# Nanobody substitutions against a putative bacterial pterin-4-alpha-carbinolamine dehydratase

The target was a putative pterin-4-alpha-carbinolamine dehydratase from bacteria.

Target sequence: MTALTNQQILEQLNSLKSWIYVNNSISKEFEFKDFIQAMAFVNSVALEAEKMDHHPDILIYGWNKVKINISTHSAGGVTEKDFQLAKKIEERIK

Starting nanobody, numbered sequentially along the chain: QVQLVETGGGLVQPGGSLRLSCTASGFTFKDYNMTWYRQAPGKQRELVAVIAGSTSEGNYTDSVRGRFTISRDNTKNMVYLQMNSLKPEDTAVYYCNVGKNKSWGQGTQVTVSS

Backbone model:
């Protein structure tokens, strides 16, 4: 699996809703009504990550906020699999 | 339904500066990343810079990093491209766009002439 070039990352970011490229990862913060909604989202992301065998960094903080960071450590950067996970995460938002 | 209007182009000398503006409508502007593209005569349209919706973080191609700054004003539904240290190879029609939208604006011509 090969890390994407800067150009390829920018093209993929253009098609996503508010994801950014930072610290050699793609990242998005989500805000929910309350802690329970945030935890439900985290669990849905965890299930998707397990299905793909590709796991993001997940941080719940501030009671109702979730930060997701995705990268492919073995490739030393961002890969197509990271964007695939990002798209699956977006599909689980209600 | 998506409408994009680019302004601010012009003729400048190498080393000069220009500020491009893009007015966008027909979608929830603040929720989407916005992108500037450019197309030189006889070349394919290429991505220049992307700006995130909520964080206003900019990402750039290598050829413009350090010279161009993308910014946005979510209250006015506007995206900007500050272009400094302009070079003849920056000569192109510049366009803004969002997501996979296939409808392009007319663009704004930037000409850098020695």
């Amino acid at each position: 699996m090969t890390a994407l070039t800067n150009q390829q990352i920018l093209e993929q970011l253009n098609s996503l809703k508010s994801w950014i490229y930072v610290n050699n990862s793609i990242s998005k913060e989500f805000e929910f009504k309350d802690f329970i909604q945030a935890m439900a989202f985290v669990n849905s992301v965890a299930l998707e990550a397990e299905k793909m065998d590709h796991h993001p960094d997940i941080l719940i903080y501030g009671w109702n906020k979730v930060k997701i960071n995705i990268s492919t450590h073995s490739a030393g950067g961002v890969t197509e699999k990271d964007f695939q996970l990002a798209k699956k995460i977006e599909e689980r938002i209600k | 339904q998506v409408q994009l209007v680019e302004t601010g182009g012009g003729l400048v000398q190498p080393g000069g500066s220009l500020r491009l503006s893009c007015t966008a409508s027909g979608f929830t502007f603040k929720d989407y990343n916005m992108t500037w593209y450019r197309q030189a005569p006889g070349k394919q349209r290429e991505l220049v810079a992307v700006i995130a919706g909520s964080t206003s973080e900019g990402n750039y191609t290598d050829s413009v990093r350090g010279r161009f700054t993308i910014s946005r004003d979510n209250t006015k539904n506007m995206v900007y491209l500050q272009m400094n240290s302009l070079k003849p190879e920056d000569t192109a029609v510049y366009y803004c766009n969002v997501g996979k939208n296939k409808s392009w604006g007319q663009g704004t011509q930037v000409t850098v002439s020695s």

Every structure and outcome here is a computed prediction, with no laboratory measurement behind it.

## Trial 1: N97G

N97G, in the binder's CDR3, decreased predicted affinity relative to the starting design, which served as the first template. N97 had only grazed target N14, yet the glycine variant could not be placed reliably on the target. So small a contact hardly explained the loss, and the asparagine may instead have supported the loop's shape. The template was kept.

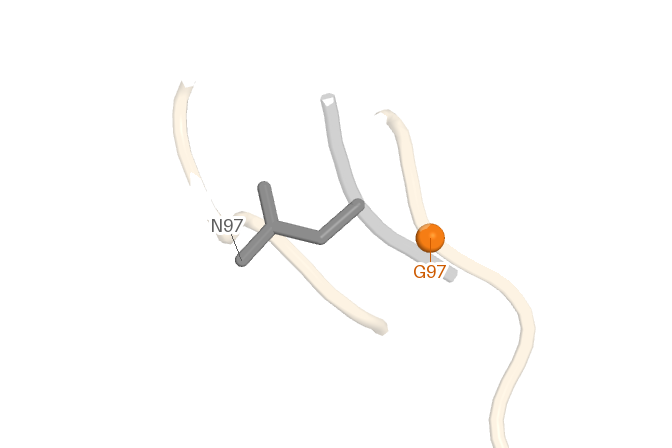
N97G, with no target residue near enough to draw; in the close-ups, old side chains are gray, new ones orange and target residues blue. These views use one predicted model apiece and draw its polar contacts as dashes; the text follows the consensus of the predictions, so the two can differ.

## Trial 2: E57Q and N59R

With E57Q and N59R in CDR2, predicted affinity decreased, and the pair was dropped. Binder E57 had rested against target I20, while N59 lay against target L10 and Y21 and hydrogen-bonded to the Y21 backbone. The variant had no dependable binding pose. A long, charged arginine may have fitted poorly where a short amide reached the backbone, but its effect could not be separated from that of the glutamine.

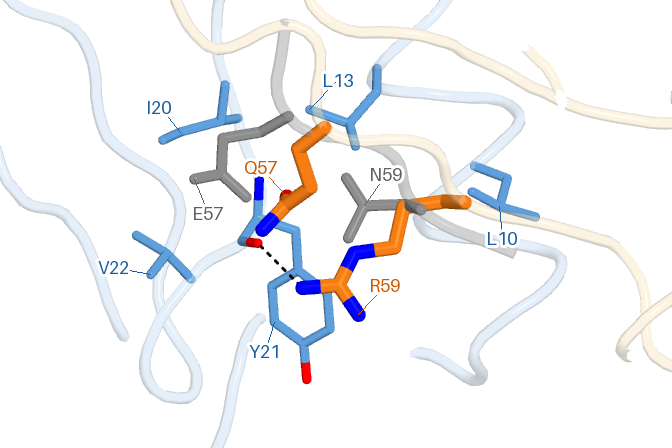
N59R and E57Q, with target L10, L13, I20, Y21 and V22.

## Trial 3: Y32I and V50Y

Y32I in CDR1 and V50Y in CDR2 together decreased predicted affinity. In the template, binder Y32 lay against target K17, and V50 met L10 on the target's helix. The variant's placement was uncertain. Losing the ring beside the lysine or crowding the helix with a new ring could each have been responsible. Neither substitution was retained.

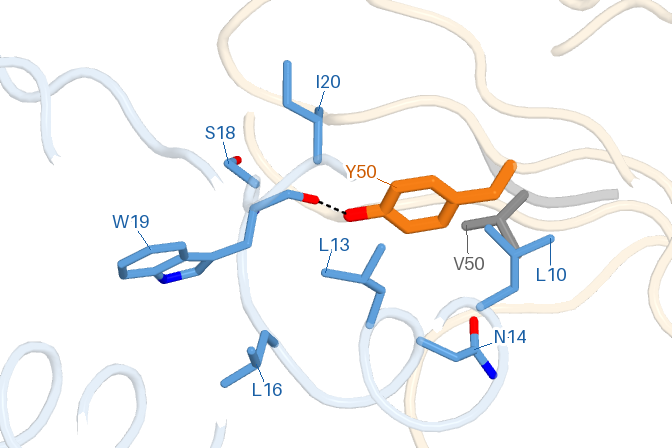
V50Y, with target L10, L13, N14, L16 and S18 through I20.

## Trial 4: G53P and G99Y

Combining G53P in CDR2 with G99Y in CDR3 increased predicted affinity. Binder G53 had scarcely reached target S18, whereas proline settled against it. G99 had made backbone hydrogen bonds with target N14; tyrosine gave these up and spread across target S15, L16 and K17, where the helix runs into a loop.

Other contacts shifted too. Binder N33 gained a backbone-to-backbone hydrogen bond with target K17 but lost its bonds to the backbones of L13 and S18. Binder D31 lost its bond to target S18, and D62 gained one to target N6. Added packing and a stiffer backbone at both former glycines plausibly outweighed the lost bonds, though neither substitution could be credited alone. Both entered the template.

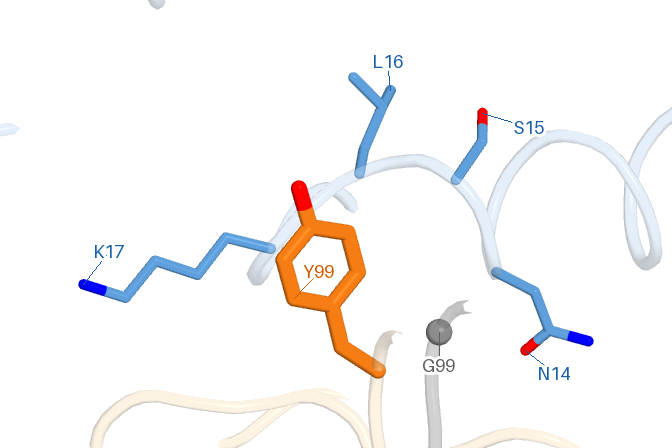
G99Y, with target N14, S15, L16 and K17.

## Trial 5: A52G

A52G in CDR2 produced a large increase in predicted affinity. The binder's alanine had pressed against I20 in the target's strand, and glycine made only a glancing contact there, so the contacts did not account for the gain. Removing the methyl group may have let the loop sit closer, or allowed a backbone conformation better suited to the neighboring P53. G52 was carried forward.

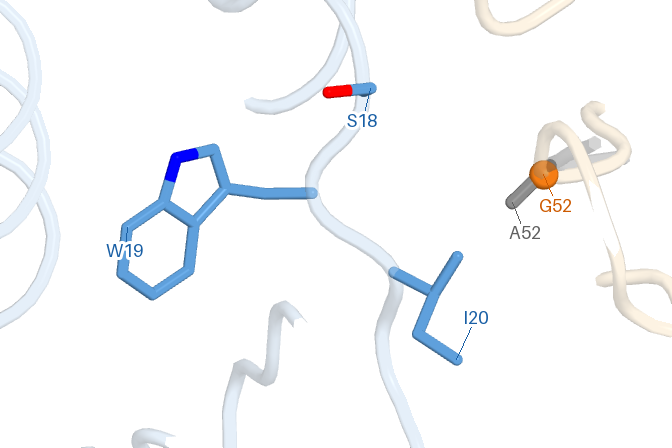
A52G, with target S18, W19 and I20.

## Trial 6: V50G and N59G

Predicted affinity decreased sharply with V50G and N59G, both in CDR2. Binder V50 had only brushed target L10 in this template, but N59 still supplied packing against L10 and Y21 and a hydrogen bond to the Y21 backbone. No convincing pose emerged for the variant. The two glycines probably stripped away useful surface and may also have loosened CDR2. The template stood.

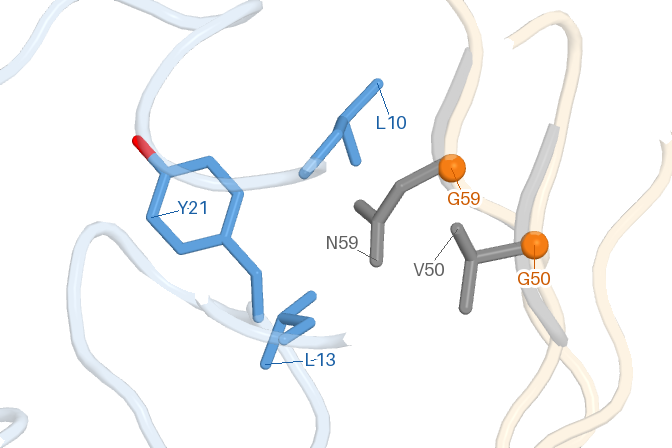
N59G and V50G, with the variant laid onto the earlier design's pose beside target L10, L13 and Y21.

## Trial 7: N33V and T55L

N33V in CDR1, paired with T55L in CDR2, caused a large decrease in predicted affinity. Binder N33 had lain against target S18, hydrogen-bonded to the W19 backbone and paired its own backbone with that of K17. T55 had contacted target I20. The variant's binding position was unresolved. Valine cannot form side-chain hydrogen bonds, which offered a likely explanation, although the larger leucine might also have interfered. Both were discarded.

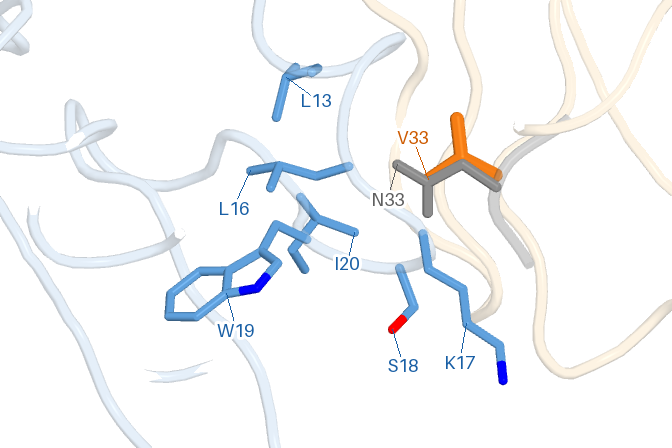
N33V, with target L13 and L16 through I20.

## Trial 8: Y99D

Y99D in CDR3 decreased predicted affinity by a wide margin. The binder's tyrosine had covered target S15, L16 and K17, and with aspartate the complex lacked a trustworthy pose. A nearby lysine might seem to invite a negative charge, but this result suggested that covering the loop mattered more. A short carboxylate offers little packing surface and is costly to remove from water. Y99 stayed.

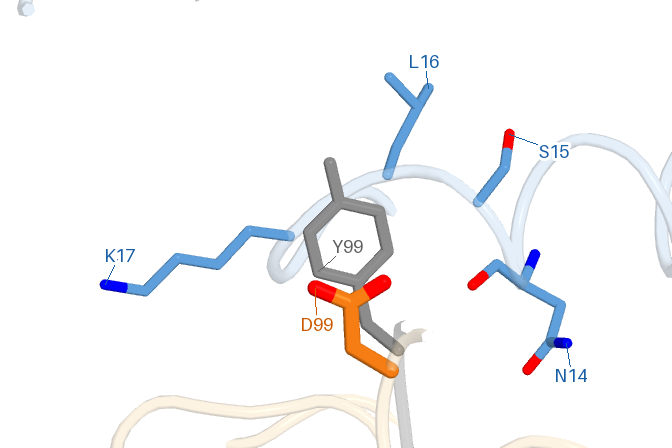
Y99D, with target N14, S15, L16 and K17.

## Trial 9: T35S and Y99R

T35S in CDR1 and Y99R in CDR3 brought a steep decrease in predicted affinity. At binder position 35, serine kept threonine's hydrogen bond to target N14. Arginine contacted target S15, L16 and K17 as tyrosine had, and added a hydrogen bond to the S15 backbone. The contacts thus gave no clear reason for the loss. A flexible, positive side chain beside K17 may have been unfavorable, or threonine's methyl group may have mattered. The template was unchanged.

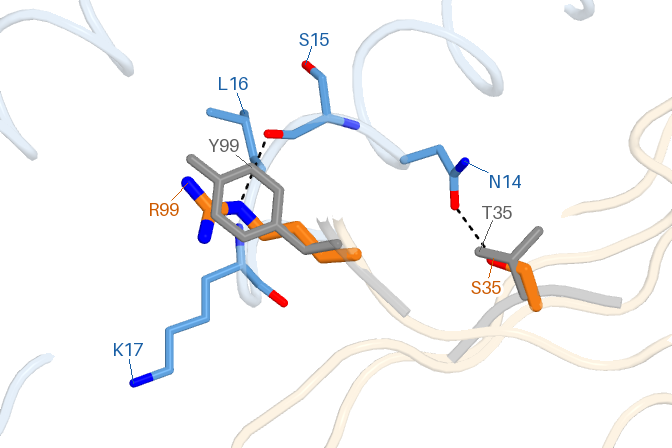
Y99R and T35S, with target N14, S15, L16 and K17.

## Trial 10: N33T and Y99F

When N33T in CDR1 was combined with Y99F in CDR3, predicted affinity decreased greatly. Phenylalanine covered the same three target residues as tyrosine. Threonine kept the backbone pairing with target K17 and made another bond to that backbone, but lost asparagine's contact with S18 and its bond to W19. Binder L47 and V50 gained packing against target N14 and L10, respectively. The contact losses pointed to position 33, though a role for tyrosine's hydroxyl could not be excluded. The pair was set aside.

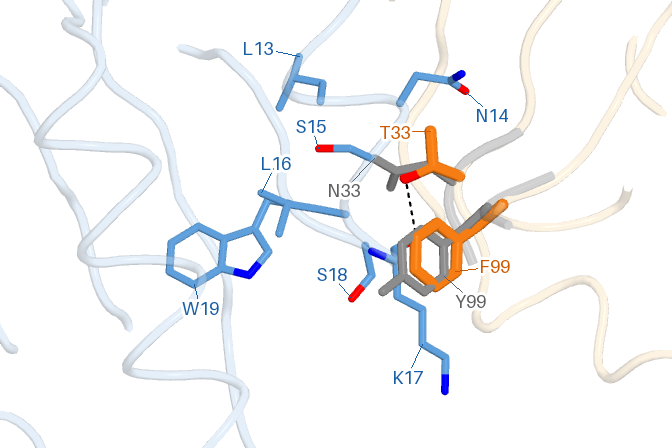
Y99F and N33T, with target L13 through W19.

## Trial 11: P53G and Y99I

P53G in CDR2 with Y99I in CDR3 led to a large decrease in predicted affinity. Restoring glycine removed the binder proline's contact with target S18. Isoleucine met target N14, S15 and L16 but no longer reached K17. Binder D31 regained its backbone hydrogen bond to target S18, and E57 again met target I20. These gains apparently could not offset thinner coverage of the target's loop, and the template kept P53 and Y99.

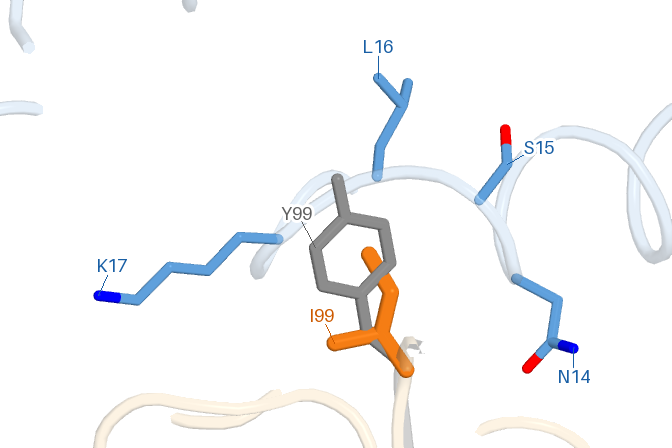
Y99I, with target N14, S15, L16 and K17.

## Trial 12: P53N and N59I

The CDR2 substitutions P53N and N59I decreased predicted affinity. Asparagine at binder position 53 only skimmed target S18 and I20, where proline had packed against S18. Isoleucine at 59 preserved the packing with target L10 and Y21 but could not bond to the Y21 backbone. New contacts formed from binder L47 to target N14 and from V50 to L10, along with a hydrogen bond from binder T61 to target Q7. The missing proline, the missing amide or both presumably counted for more, and the variant was not adopted.

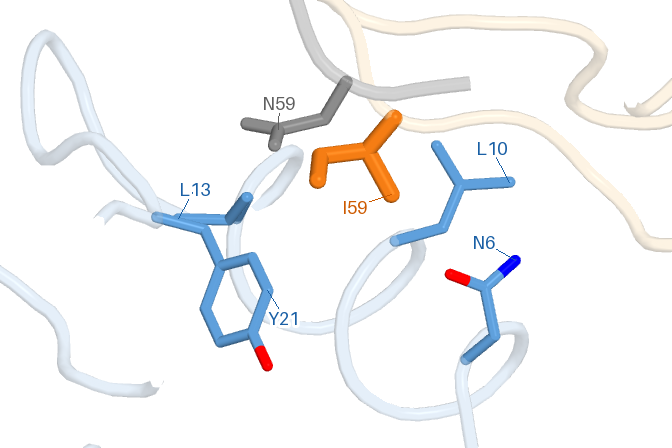
N59I, with target N6, L10, L13 and Y21.

## Trial 13: V50I and G58A

With V50I and G58A in CDR2, predicted affinity increased. Binder V50 had made marginal contact with target L10, whereas isoleucine, one carbon larger, packed against L13 on the same helix. Position 58 had no persistent target contact as either residue, and binder E57 gained packing against target I20. A better hydrophobic fit at 50 was a plausible cause, but alanine might also have steadied the backbone. Both joined the template.

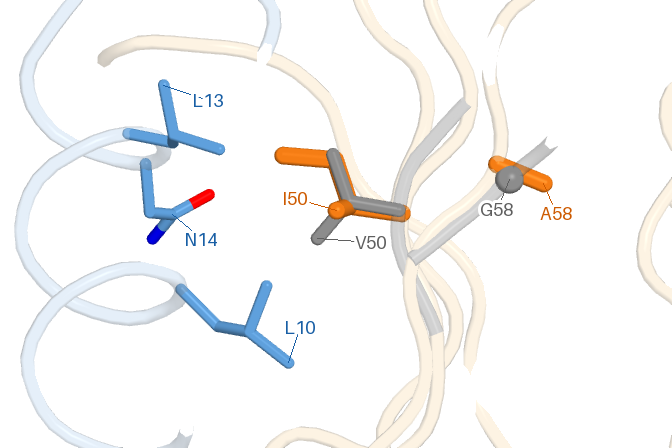
V50I and G58A, with target L10, L13 and N14.

## Trial 14: Y99L

Y99L in CDR3 decreased predicted affinity. Of the three target residues that tyrosine had covered, leucine retained only L16, and the hydrogen bond from binder T35 to target N14 also disappeared. Hydrophobicity alone therefore seemed insufficient here; the reach of a broad ring probably helped to seat this part of the binder. Tyrosine was retained.

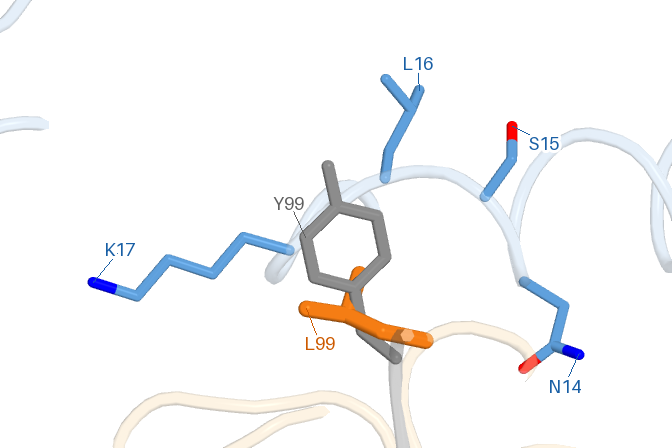
Y99L, with target N14, S15, L16 and K17.

## Trial 15: T35G

Predicted affinity decreased with T35G in CDR1. The binder's threonine had hydrogen-bonded to target N14, and glycine made no lasting contact. Binder Y37 gained packing against N14, apparently without making up the difference. Because the substitution was made alone, it showed that threonine contributed, probably through its hydroxyl and the space it filled. T35 remained.

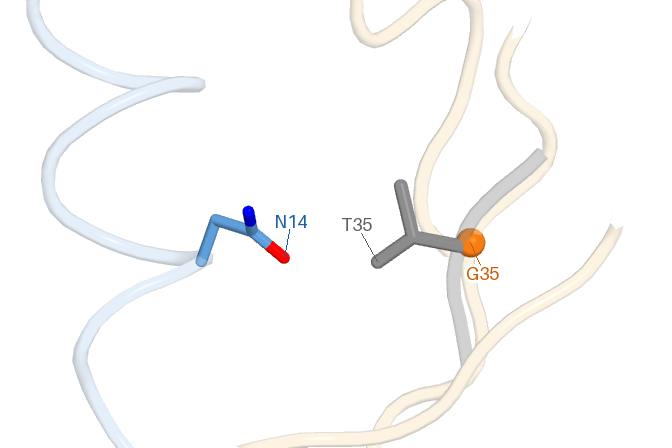
T35G, with target N14.

## Trial 16: Y32S and T35L

Two CDR1 substitutions, Y32S and T35L, decreased predicted affinity substantially. Serine at binder position 32 hardly reached target K17, against which tyrosine had packed. Leucine at 35 touched target N14 but could not hydrogen-bond to it. Binder N33 picked up some packing with K17. Either the lost ring or a nonpolar group beside the N14 amide could have been costly, and neither was kept.

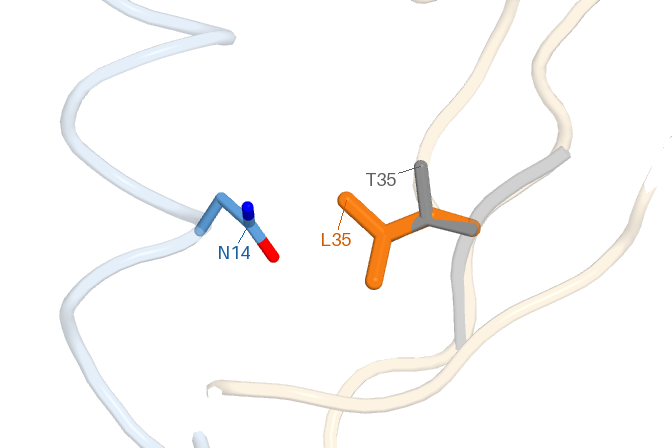
T35L, with target N14.

## Trial 17: T35Y and G52R

T35Y in CDR1 and G52R in CDR2 resulted in a large decrease in predicted affinity. Binder T35 had bonded to target N14, and G52 had lightly touched target I20. The variant could not be positioned with confidence. Both substitutions put bulky side chains in place of small residues, so crowding was a reasonable inference, especially as even alanine at 52 had been less favorable than glycine. The template held.

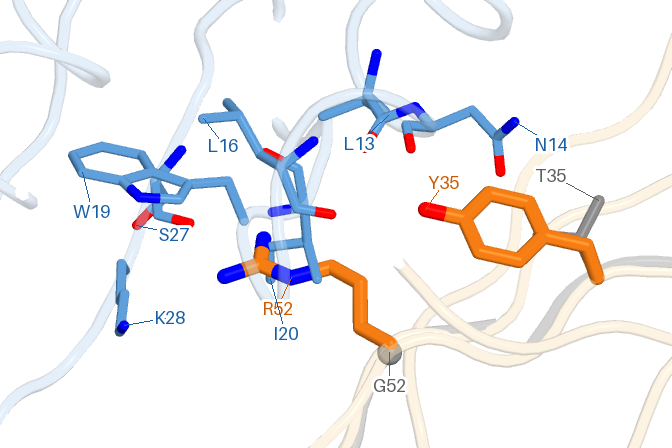
G52R and T35Y, with the variant laid onto the earlier design's pose near target residues including N14, W19 and I20.

## Trial 18: T55D and E57V

T55D and E57V, both in CDR2, increased predicted affinity. Binder position 55 had no consistent target contact before or after. E57 had packed against target I20, while valine met both I20 and V22. These alternate residues project from the same face of a strand, forming a nonpolar patch that would be expected to suit valine better than glutamate. The aspartate's share of the gain remained unknown, and both substitutions were adopted.

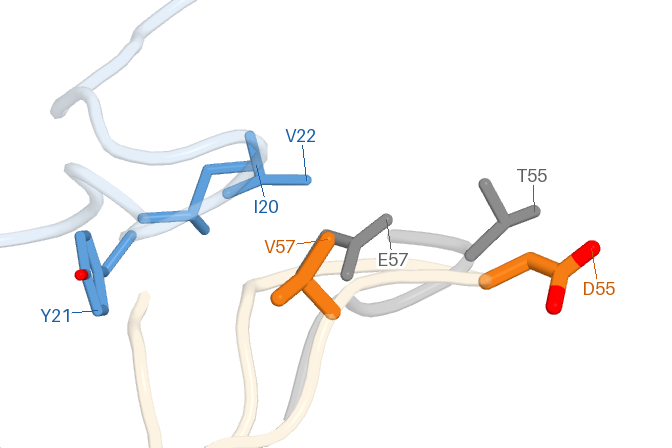
E57V and T55D, with target I20, Y21 and V22.

## The best design

The design from trial 18 was the best overall, carrying V50I, A52G, G53P, T55D, E57V, G58A and G99Y. Its interface was modelled with confidence, and its predicted affinity was far above that of the starting design.

Final sequence: QVQLVETGGGLVQPGGSLRLSCTASGFTFKDYNMTWYRQAPGKQRELVAIIGPSDSVANYTDSVRGRFTISRDNTKNMVYLQMNSLKPEDTAVYYCNVYKNKSWGQGTQVTVSS

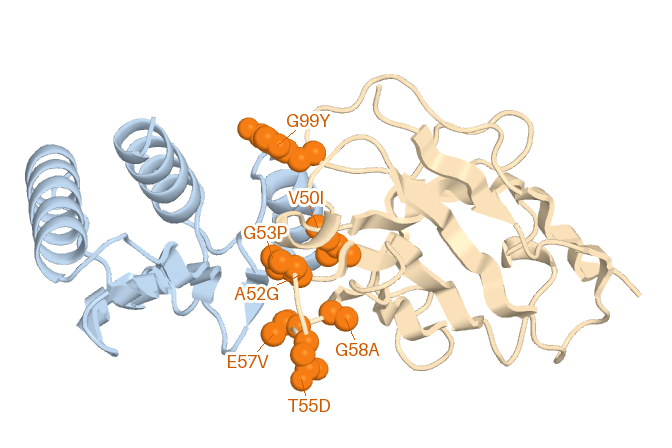
The whole final complex, with the target pale blue, the binder pale orange and side chains that differ from the start as orange spheres.

## What this target wants from a binder

The predictions favored a binder that followed the target from its helix (N6 to S15), across a loop (L16 to W19) and onto a strand (I20 to V22).

Along the helix, they favored moderately sized hydrophobic residues, binder L47 and I50, against target L10 and L13. Target N14 took hydrogen bonds from binder T35 and Y37, with threonine preferred to glycine at 35. Binder Y60 and D62 bonded to target N6, although these positions, like 37 and 47, were never varied.

At the loop, the favored arrangement had binder Y99 spanning target S15 to K17, Y32 against K17, P53 against S18 and N33 bonding to exposed backbone. Along the strand, it had binder V57 on target I20 and V22, an amide at 59 to reach the Y21 backbone, and glycine at 52. The clearest evidence concerned T35, G52, N97 and Y99, each compared through a single substitution; the other preferences rested on paired changes.

The predictions argued against aspartate or leucine at binder position 99 and glycine at 35 or 97. Less directly, they discouraged bulky side chains at 35 and 52, an aromatic ring at 50, and the loss of the amides at 33 and 59. Extra contacts alone did not ensure a gain in predicted affinity, and one large gain came from removing a methyl group.